# Changes to a minibinder against a carboxypeptidase-like regulatory domain

The target is a carboxypeptidase-like regulatory domain-containing protein.

Target sequence: MKPLPAYQWLIAVPALIFSTSEIYPGKPAEISGQIIHNETGQRIENAYIYIVSGEEEGLSDKNGRFTITTWQQLPVTLVIEHPRYKKKQVRTTNASEKQLIKLEPKNQ

Starting binder sequence: MNKEEFDKRQKVKKLAKALAEGKGSEEDKQEVINFFKEELKKRGISRENVEETLKFLFKFLGSPDNAIFILRLLMEDLASQ

The two are predicted to dock like this:
């Protein structure tokens, strides 16, 4: 019941492998870190971190920790959003270095 | 950020990984296929454009093996129509 002939995959699969090698080397970079309050050091849970929203994204856990995977060449800009904190952007030049991100409350 | 949409994306990433490992049900498979058909449509990516579809899947899934596996499912679904 599958109309797709097997030899179509024999042709398509090698082309896909070559394309991924040229466009996206080896494996993606993993960017990780921790989100904390800028004055108290309190860990911030549920901060939304992204490079491309809906794709390269993450959410901080109870300890304020996050991990994002990206195929883009560094540097990339991380955007951090949380309902109670001012939006922040952090330029990341080195994925092997854990990011310590300090957020300022929206307090008015 | 829409939390429900974020959670749905995370669920699909887990399902895609499970399916690539030979786990999951046919219903899980169809759910993942339907999700990606809609996501590609939202982003203006034609499934027939193999290169553009694969680039998206790499970014979304973060795993070349999972991305290639899901690409196979999408192409088989396209061919079955």
């Amino acid at each position: 019941m599958k109309p797709l002939p097997a030899y179509q995959w024999l042709i398509a699969v090698p082309a896909l492998i070559f394309s991924t090698s040229e466009i996206y080397p080896g494996k993606p970079a993993e960017i990780s870190g921790q989100i904390i309050h800028n004055e108290t050091g309190q860990r911030i849970e549920n901060a939304y971190i992204y490079i491309v929203s809906g794709e390269e994204e993450g959410l901080s856990d109870k300890n304020g920790r996050f991990t994002i995977t990206t195929w883009q060449q560094l540097p990339v800009t991380l955007v951090i959003e949380h309902p109670r904190y001012k939006k922040k952007q952090v330029r990341t030049t080195n994925a092997s270095e854990k990011q310590l991100i300090k957020l300022e409350p929206k307090n008015q | 950020m829409n939390k429900e949409e974020f959670d749905k994306r995370q669920k699909v990433k887990k399902l895609a990984k499970a399916l690539a490992e030979g786990k999951g049900s046919e219903e899980d498979k169809q759910e993942v296929i339907n999700f990606f058909k809609e996501e590609l449509k939202k982003r203006g990516i034609s499934r027939e454009n193999v290169e553009e579809t694969l680039k998206f899947l790499f970014k979304f899934l973060g795993s070349p093996d999972n991305a290639i596996f899901i690409l196979r499912l999408l192409m088989e679904d396209l061919a079955s129509q």

All structures and effects described here are a structural model's predictions, plausible but untested by experiment.

## Q10N/K29R/K59L/E76G

Q10N/K29R/K59L/E76G ranked lower than the starting binder, which remained the working design. Binder K59 had grazed the target's Y24, E55, E56 and W71, and Q10 its E57, while K29 and E76 had no steady contact. Leucine removed a positive charge near two glutamates, and glycine may have loosened helix 4. The candidate had no reliable pose, however, so the cause remained open.

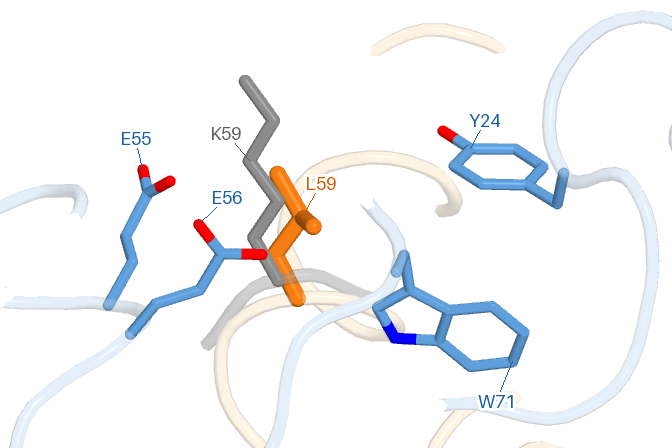
Binder change K59L near target Y24, E55, E56 and W71, with the old side chain gray, the new one orange and target residues blue. Here and below, any dashes link polar atoms that lie close in one sampled model; the text follows the consensus of the predictions, so the two can differ.

## K3R/F6M/E76Y/S80D

K3R/F6M/E76Y/S80D was predicted to weaken binding and was dropped. Binder F6, on helix 1, had rested against the target's Y48, E57, G58 and L59, while the other three positions contributed little or no contact. Trading a flat ring for flexible methionine was a plausible cost, though the complex could not be modelled with confidence.

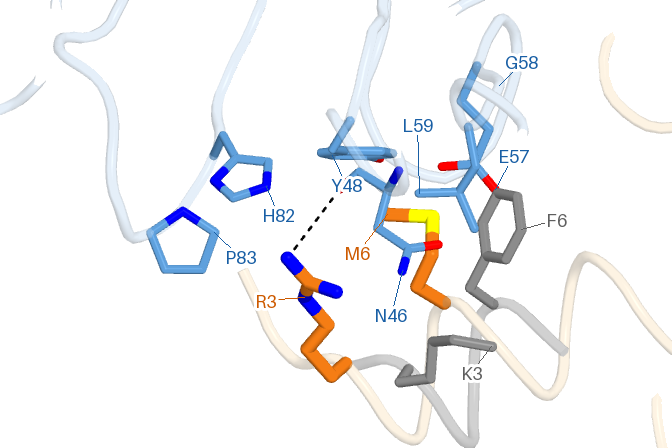
Binder changes F6M and K3R near target Y48, E57, G58 and L59.

## K59R/G62A

The candidate carrying K59R/G62A ranked higher and became the working design. Where lysine had only brushed the target, R59 on helix 3 packed against target E55 and formed a salt bridge with it. Arginine's broad, charged tip is well suited to a carboxylate. In the following loop, A62 added a methyl group and settled against target T69. Binder K13 also gained a hydrogen bond to the backbone of target E55, although K55 lost its packing on target Y24.

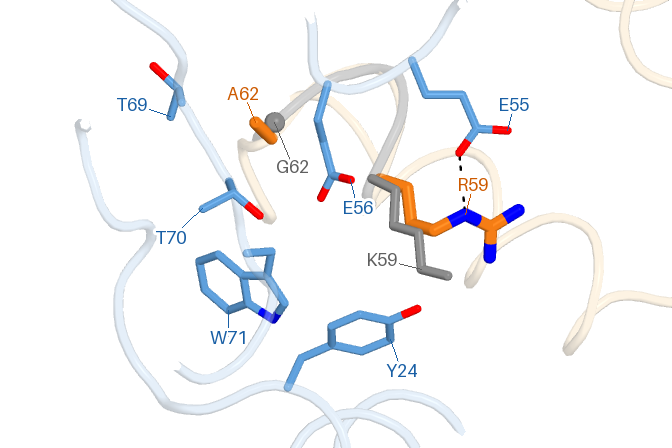
Binder changes K59R and G62A near target Y24, E55, E56, T69 and W71.

## E48M/K55D

E48M/K55D left the ranking about level and was not kept. Binder loop residue 48 lost a faint contact with the target's M1. Residue 55 lay only lightly against target Y24 both before and after, which may explain why reversing its charge mattered so little.

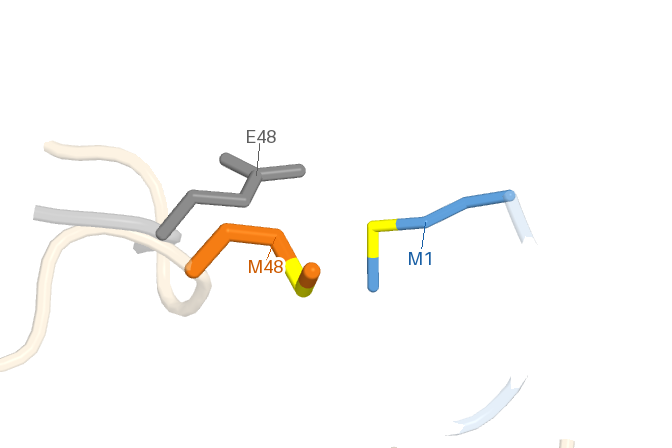
Binder change E48M near target M1.

## E51R/L78Y

Predicted binding was essentially unchanged by E51R/L78Y, so the working design stood. The pose shifted: binder residue 51 gave up packing on target L16 for a glancing contact with I23, and residue 78 left target P3. Neither original contact appeared essential.

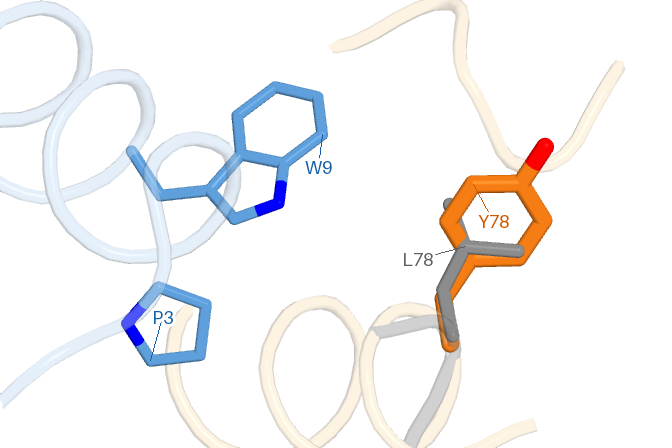
Binder change L78Y near target P3 and W9.

## R59N

R59N alone was predicted to weaken binding, and arginine was retained. Short, neutral asparagine scarcely reached target E55 and formed no salt bridge, and binder F60 also lost its packing on that glutamate. The result suggested that position 59 benefited from reach and positive charge.

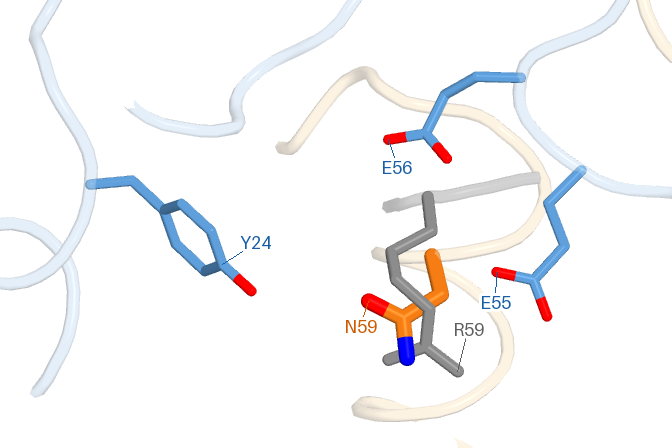
Binder change R59N near target Y24, E55 and E56.

## E48R

With E48R, the candidate ranked about the same and was set aside. Like methionine earlier, arginine found no steady partner in place of the slight contact with target M1. This binder loop position seemed indifferent to charge.

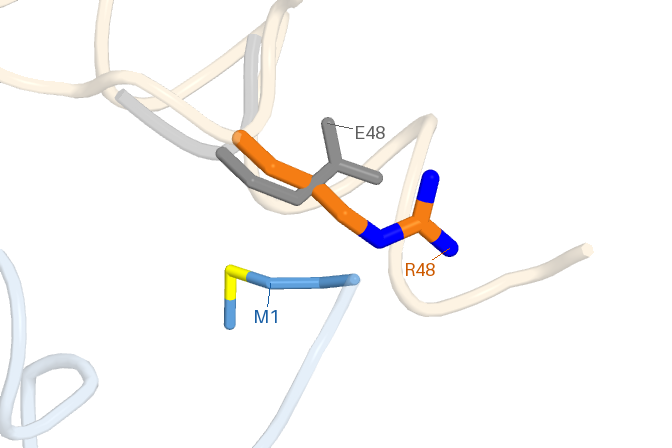
Binder change E48R near target M1.

## R59Y/A62L

R59Y/A62L ranked far lower and was discarded. No dependable pose emerged. Tyrosine could not replace the binder's salt bridge to target E55, and leucine may have been too bulky where alanine had met target T69, but the two effects could not be separated.

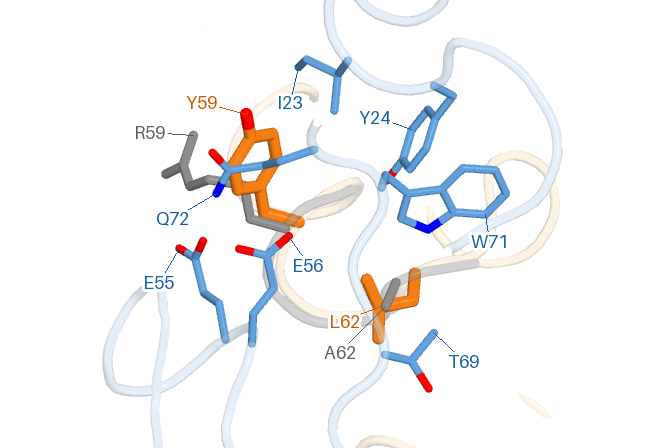
Binder changes R59Y and A62L near target Y24, E55, T69 and W71.

## R43F/E48Q/L71E/E76Y

A large predicted weakening of binding followed R43F/E48Q/L71E/E76Y, and none of the changes was kept. Binder R43, on helix 2, had supplied another salt bridge to target E55, which phenylalanine could not make. L71E put a charge where leucine had lightly touched the target's nonpolar V13. Positions 48 and 76 had little or no contact to lose. Without a trustworthy pose, these liabilities remained conjecture.

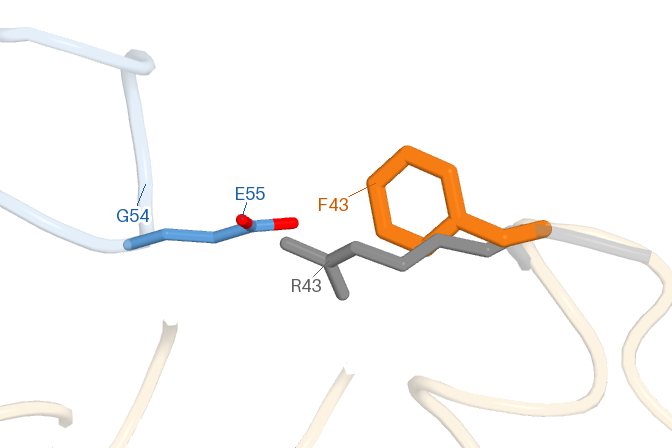
Binder change R43F, laid onto the earlier design's pose, near target G54 and E55.

## M1Y

M1Y made no appreciable difference to the ranking, and methionine stayed. Tyrosine at the binder's N-terminus kept the packing on target Y48 and added L59, but binder K3 lost its own contact with that leucine. One contact seemed simply to replace another.

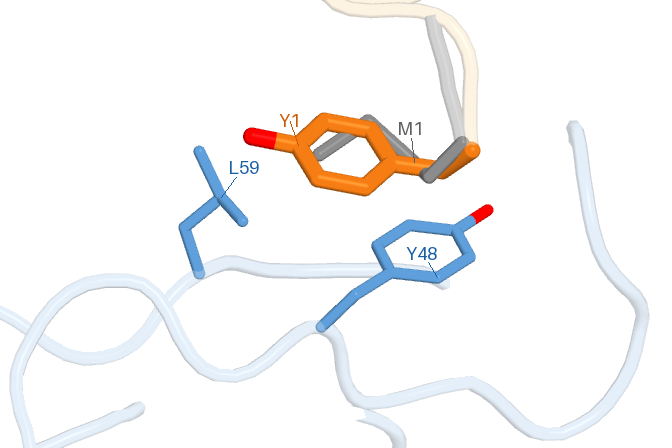
Binder change M1Y near target Y48 and L59.

## P64K

P64K was predicted to strengthen binding and was carried forward. Proline on binder helix 4 had packed only against target W71. Lysine kept that contact, added packing on Y24, and hydrogen-bonded to the target backbone at S21 and Y24. The gain probably reflected its long nonpolar stem, which can lie along aromatic rings, and its amino group, which can donate hydrogen bonds to carbonyls. Binder L54, F58 and L71 also gained packing on target T20, S21 and I17, respectively.

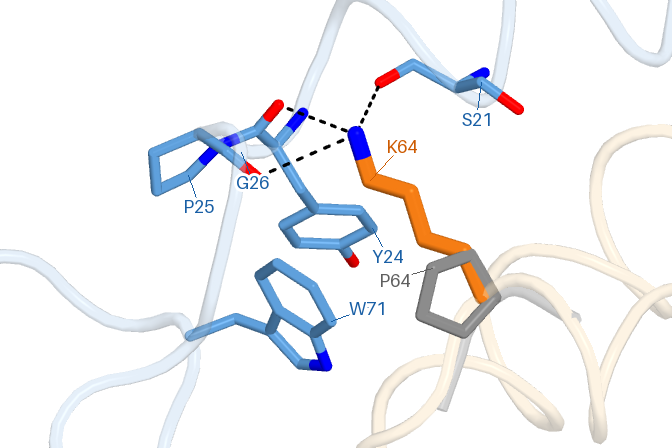
Binder change P64K near target S21, Y24, G26 and W71.

## K29A/V50A/E51K/F58M

K29A/V50A/E51K/F58M ranked higher still and replaced the working design. The pose shifted, bringing binder A50 and K51 on helix 3 against target F18. Phenylalanine at binder position 58 had packed on target T20, S21 and Y24. Methionine reached T20, I23, Y24 and W71 and preserved the backbone hydrogen bond to W71, perhaps because a flexible chain followed this surface better than a rigid ring. Binder R59 gained a hydrogen bond to target Y24, while Q10 lost one to target E57. Residue 29 stayed out of contact, and no single change could be credited.

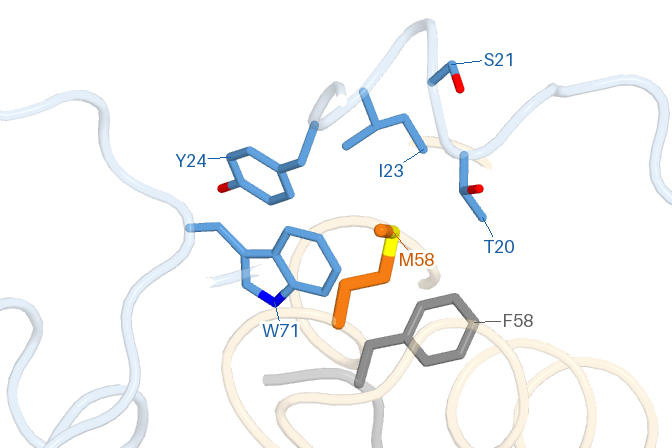
Binder change F58M near target T20, S21, I23, Y24 and W71.

## G24Q/R59Y

G24Q/R59Y was predicted to weaken binding sharply and was not adopted. Binder loop residue 24 had no steady contact in either form. Binder Y59 packed on the target's E55, E56, W71 and Q72, but lacked arginine's salt bridge to E55 and hydrogen bond to Y24. As the pose moved, binder L54, K55 and M58 all lost contact with target I23. Aromatic packing apparently did not make up for these losses, though an effect of G24Q on the binder's loop could not be excluded.

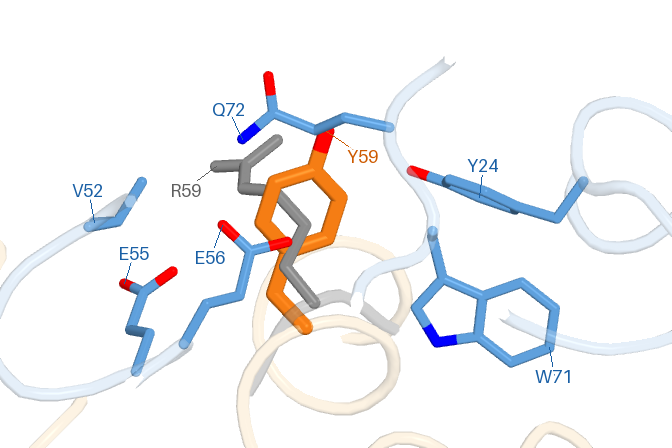
Binder change R59Y near target Y24, E55, E56, W71 and Q72.

## M58A

The single change M58A ranked lower, so methionine was kept. Alanine preserved the binder's backbone hydrogen bond to target W71 and still met Y24, but no longer packed on T20, I23 or W71. This pointed to the methionine side chain as a useful filler of that largely nonpolar surface.

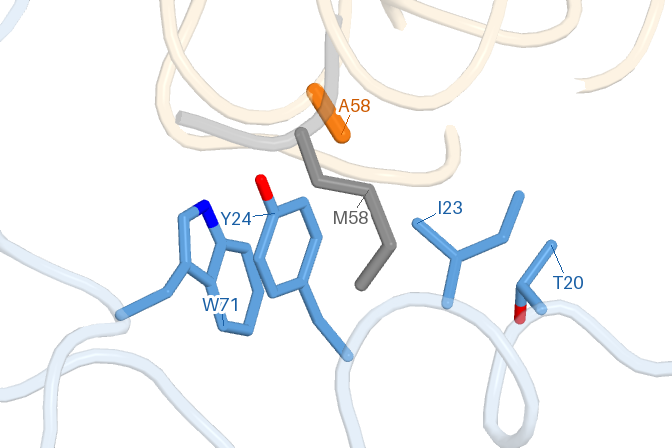
Binder change M58A near target T20, I23, Y24 and W71.

## F6L/L71V

F6L/L71V was predicted to weaken binding and was left behind. Binder L6 still met target Y48 and L59 but no longer covered E57 and G58, while V71 kept the contact with target L16. In the shifted pose, binder K51 left target F18, and K13 and K51 formed salt bridges with target E57 and E22, respectively. The missing ring was a likely cost, consistent with the earlier candidate containing F6M, although neither change at position 6 was tried alone.

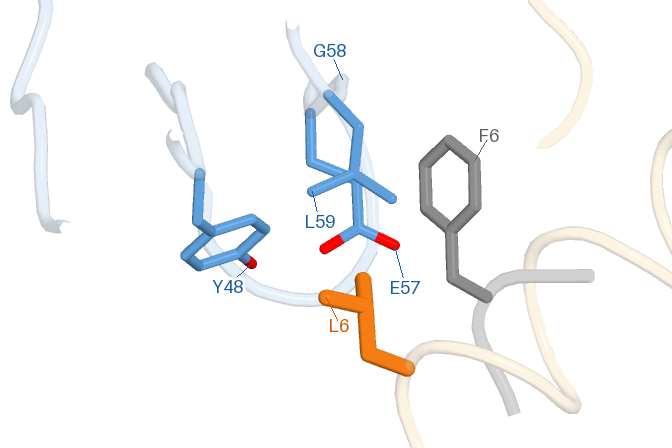
Binder change F6L near target Y48, E57, G58 and L59.

## A50V/K51E/M58Y/R59K

A50V/K51E/M58Y/R59K ranked far below the working design and was rejected. Binder residues 50 and 51 both left target F18, with valine returning to L16. Binder Y58 kept the backbone hydrogen bond to target W71 but, like alanine, packed only on Y24. Binder K59 retained the salt bridge to target E55, yet lost the hydrogen bond to Y24 and the packing on E55 and E56. The salt bridge alone evidently did not offset the combined losses.

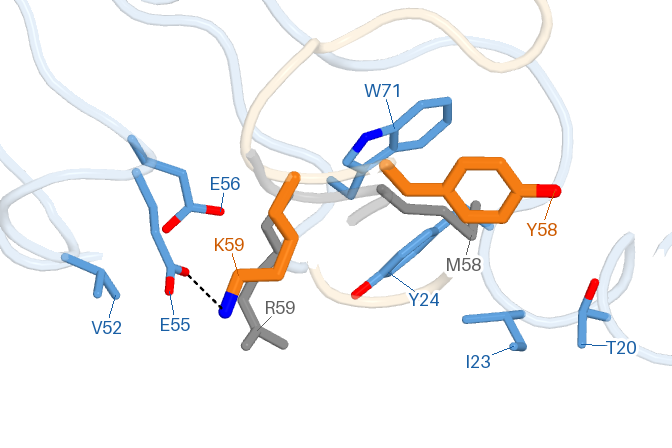
Binder changes M58Y and R59K near target T20, I23, Y24, E55, E56 and W71.

## The final design and what the target favors

The best design combined K29A, V50A, E51K, F58M, K59R, G62A and P64K. It ranked far higher than the starting binder, and its interface was predicted with confidence.

Final binder sequence: MNKEEFDKRQKVKKLAKALAEGKGSEEDAQEVINFFKEELKKRGISRENAKETLKFLMRFLASKDNAIFILRLLMEDLASQ

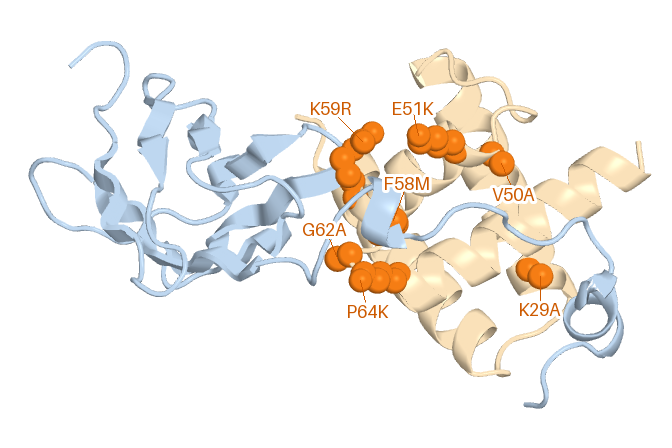
The whole final complex, with the target pale blue, the binder pale orange and the side chains that differ from the start as orange spheres.

The predictions favored positive charge facing the target's E55 and E57. Binder R43 and R59 paired with E55, and R9 with E57. Position 59 did best as arginine, which also hydrogen-bonded to target Y24.

Around the target's T20, I23, Y24 and W71, they favored long, flexible side chains: methionine at binder position 58 for packing, and lysine at 64 for packing and a hydrogen bond to the target backbone, at G26 in the final pose. Phenylalanine at binder position 6 covered target Y48 and E57 through L59. Binder A50 and K51 against target F18, A62 against T69, and I68 and L71 against L16 extended the interface, though none was tested alone. Positions 1 and 48 tolerated change without gain.

The clearest things to avoid were a short, neutral residue at binder position 59 and a truncated side chain at 58. Evidence from combined changes also argued against tyrosine at either position, loss of the ring at 6 or the charge at 43, bulk at 62, and an acidic residue at 71.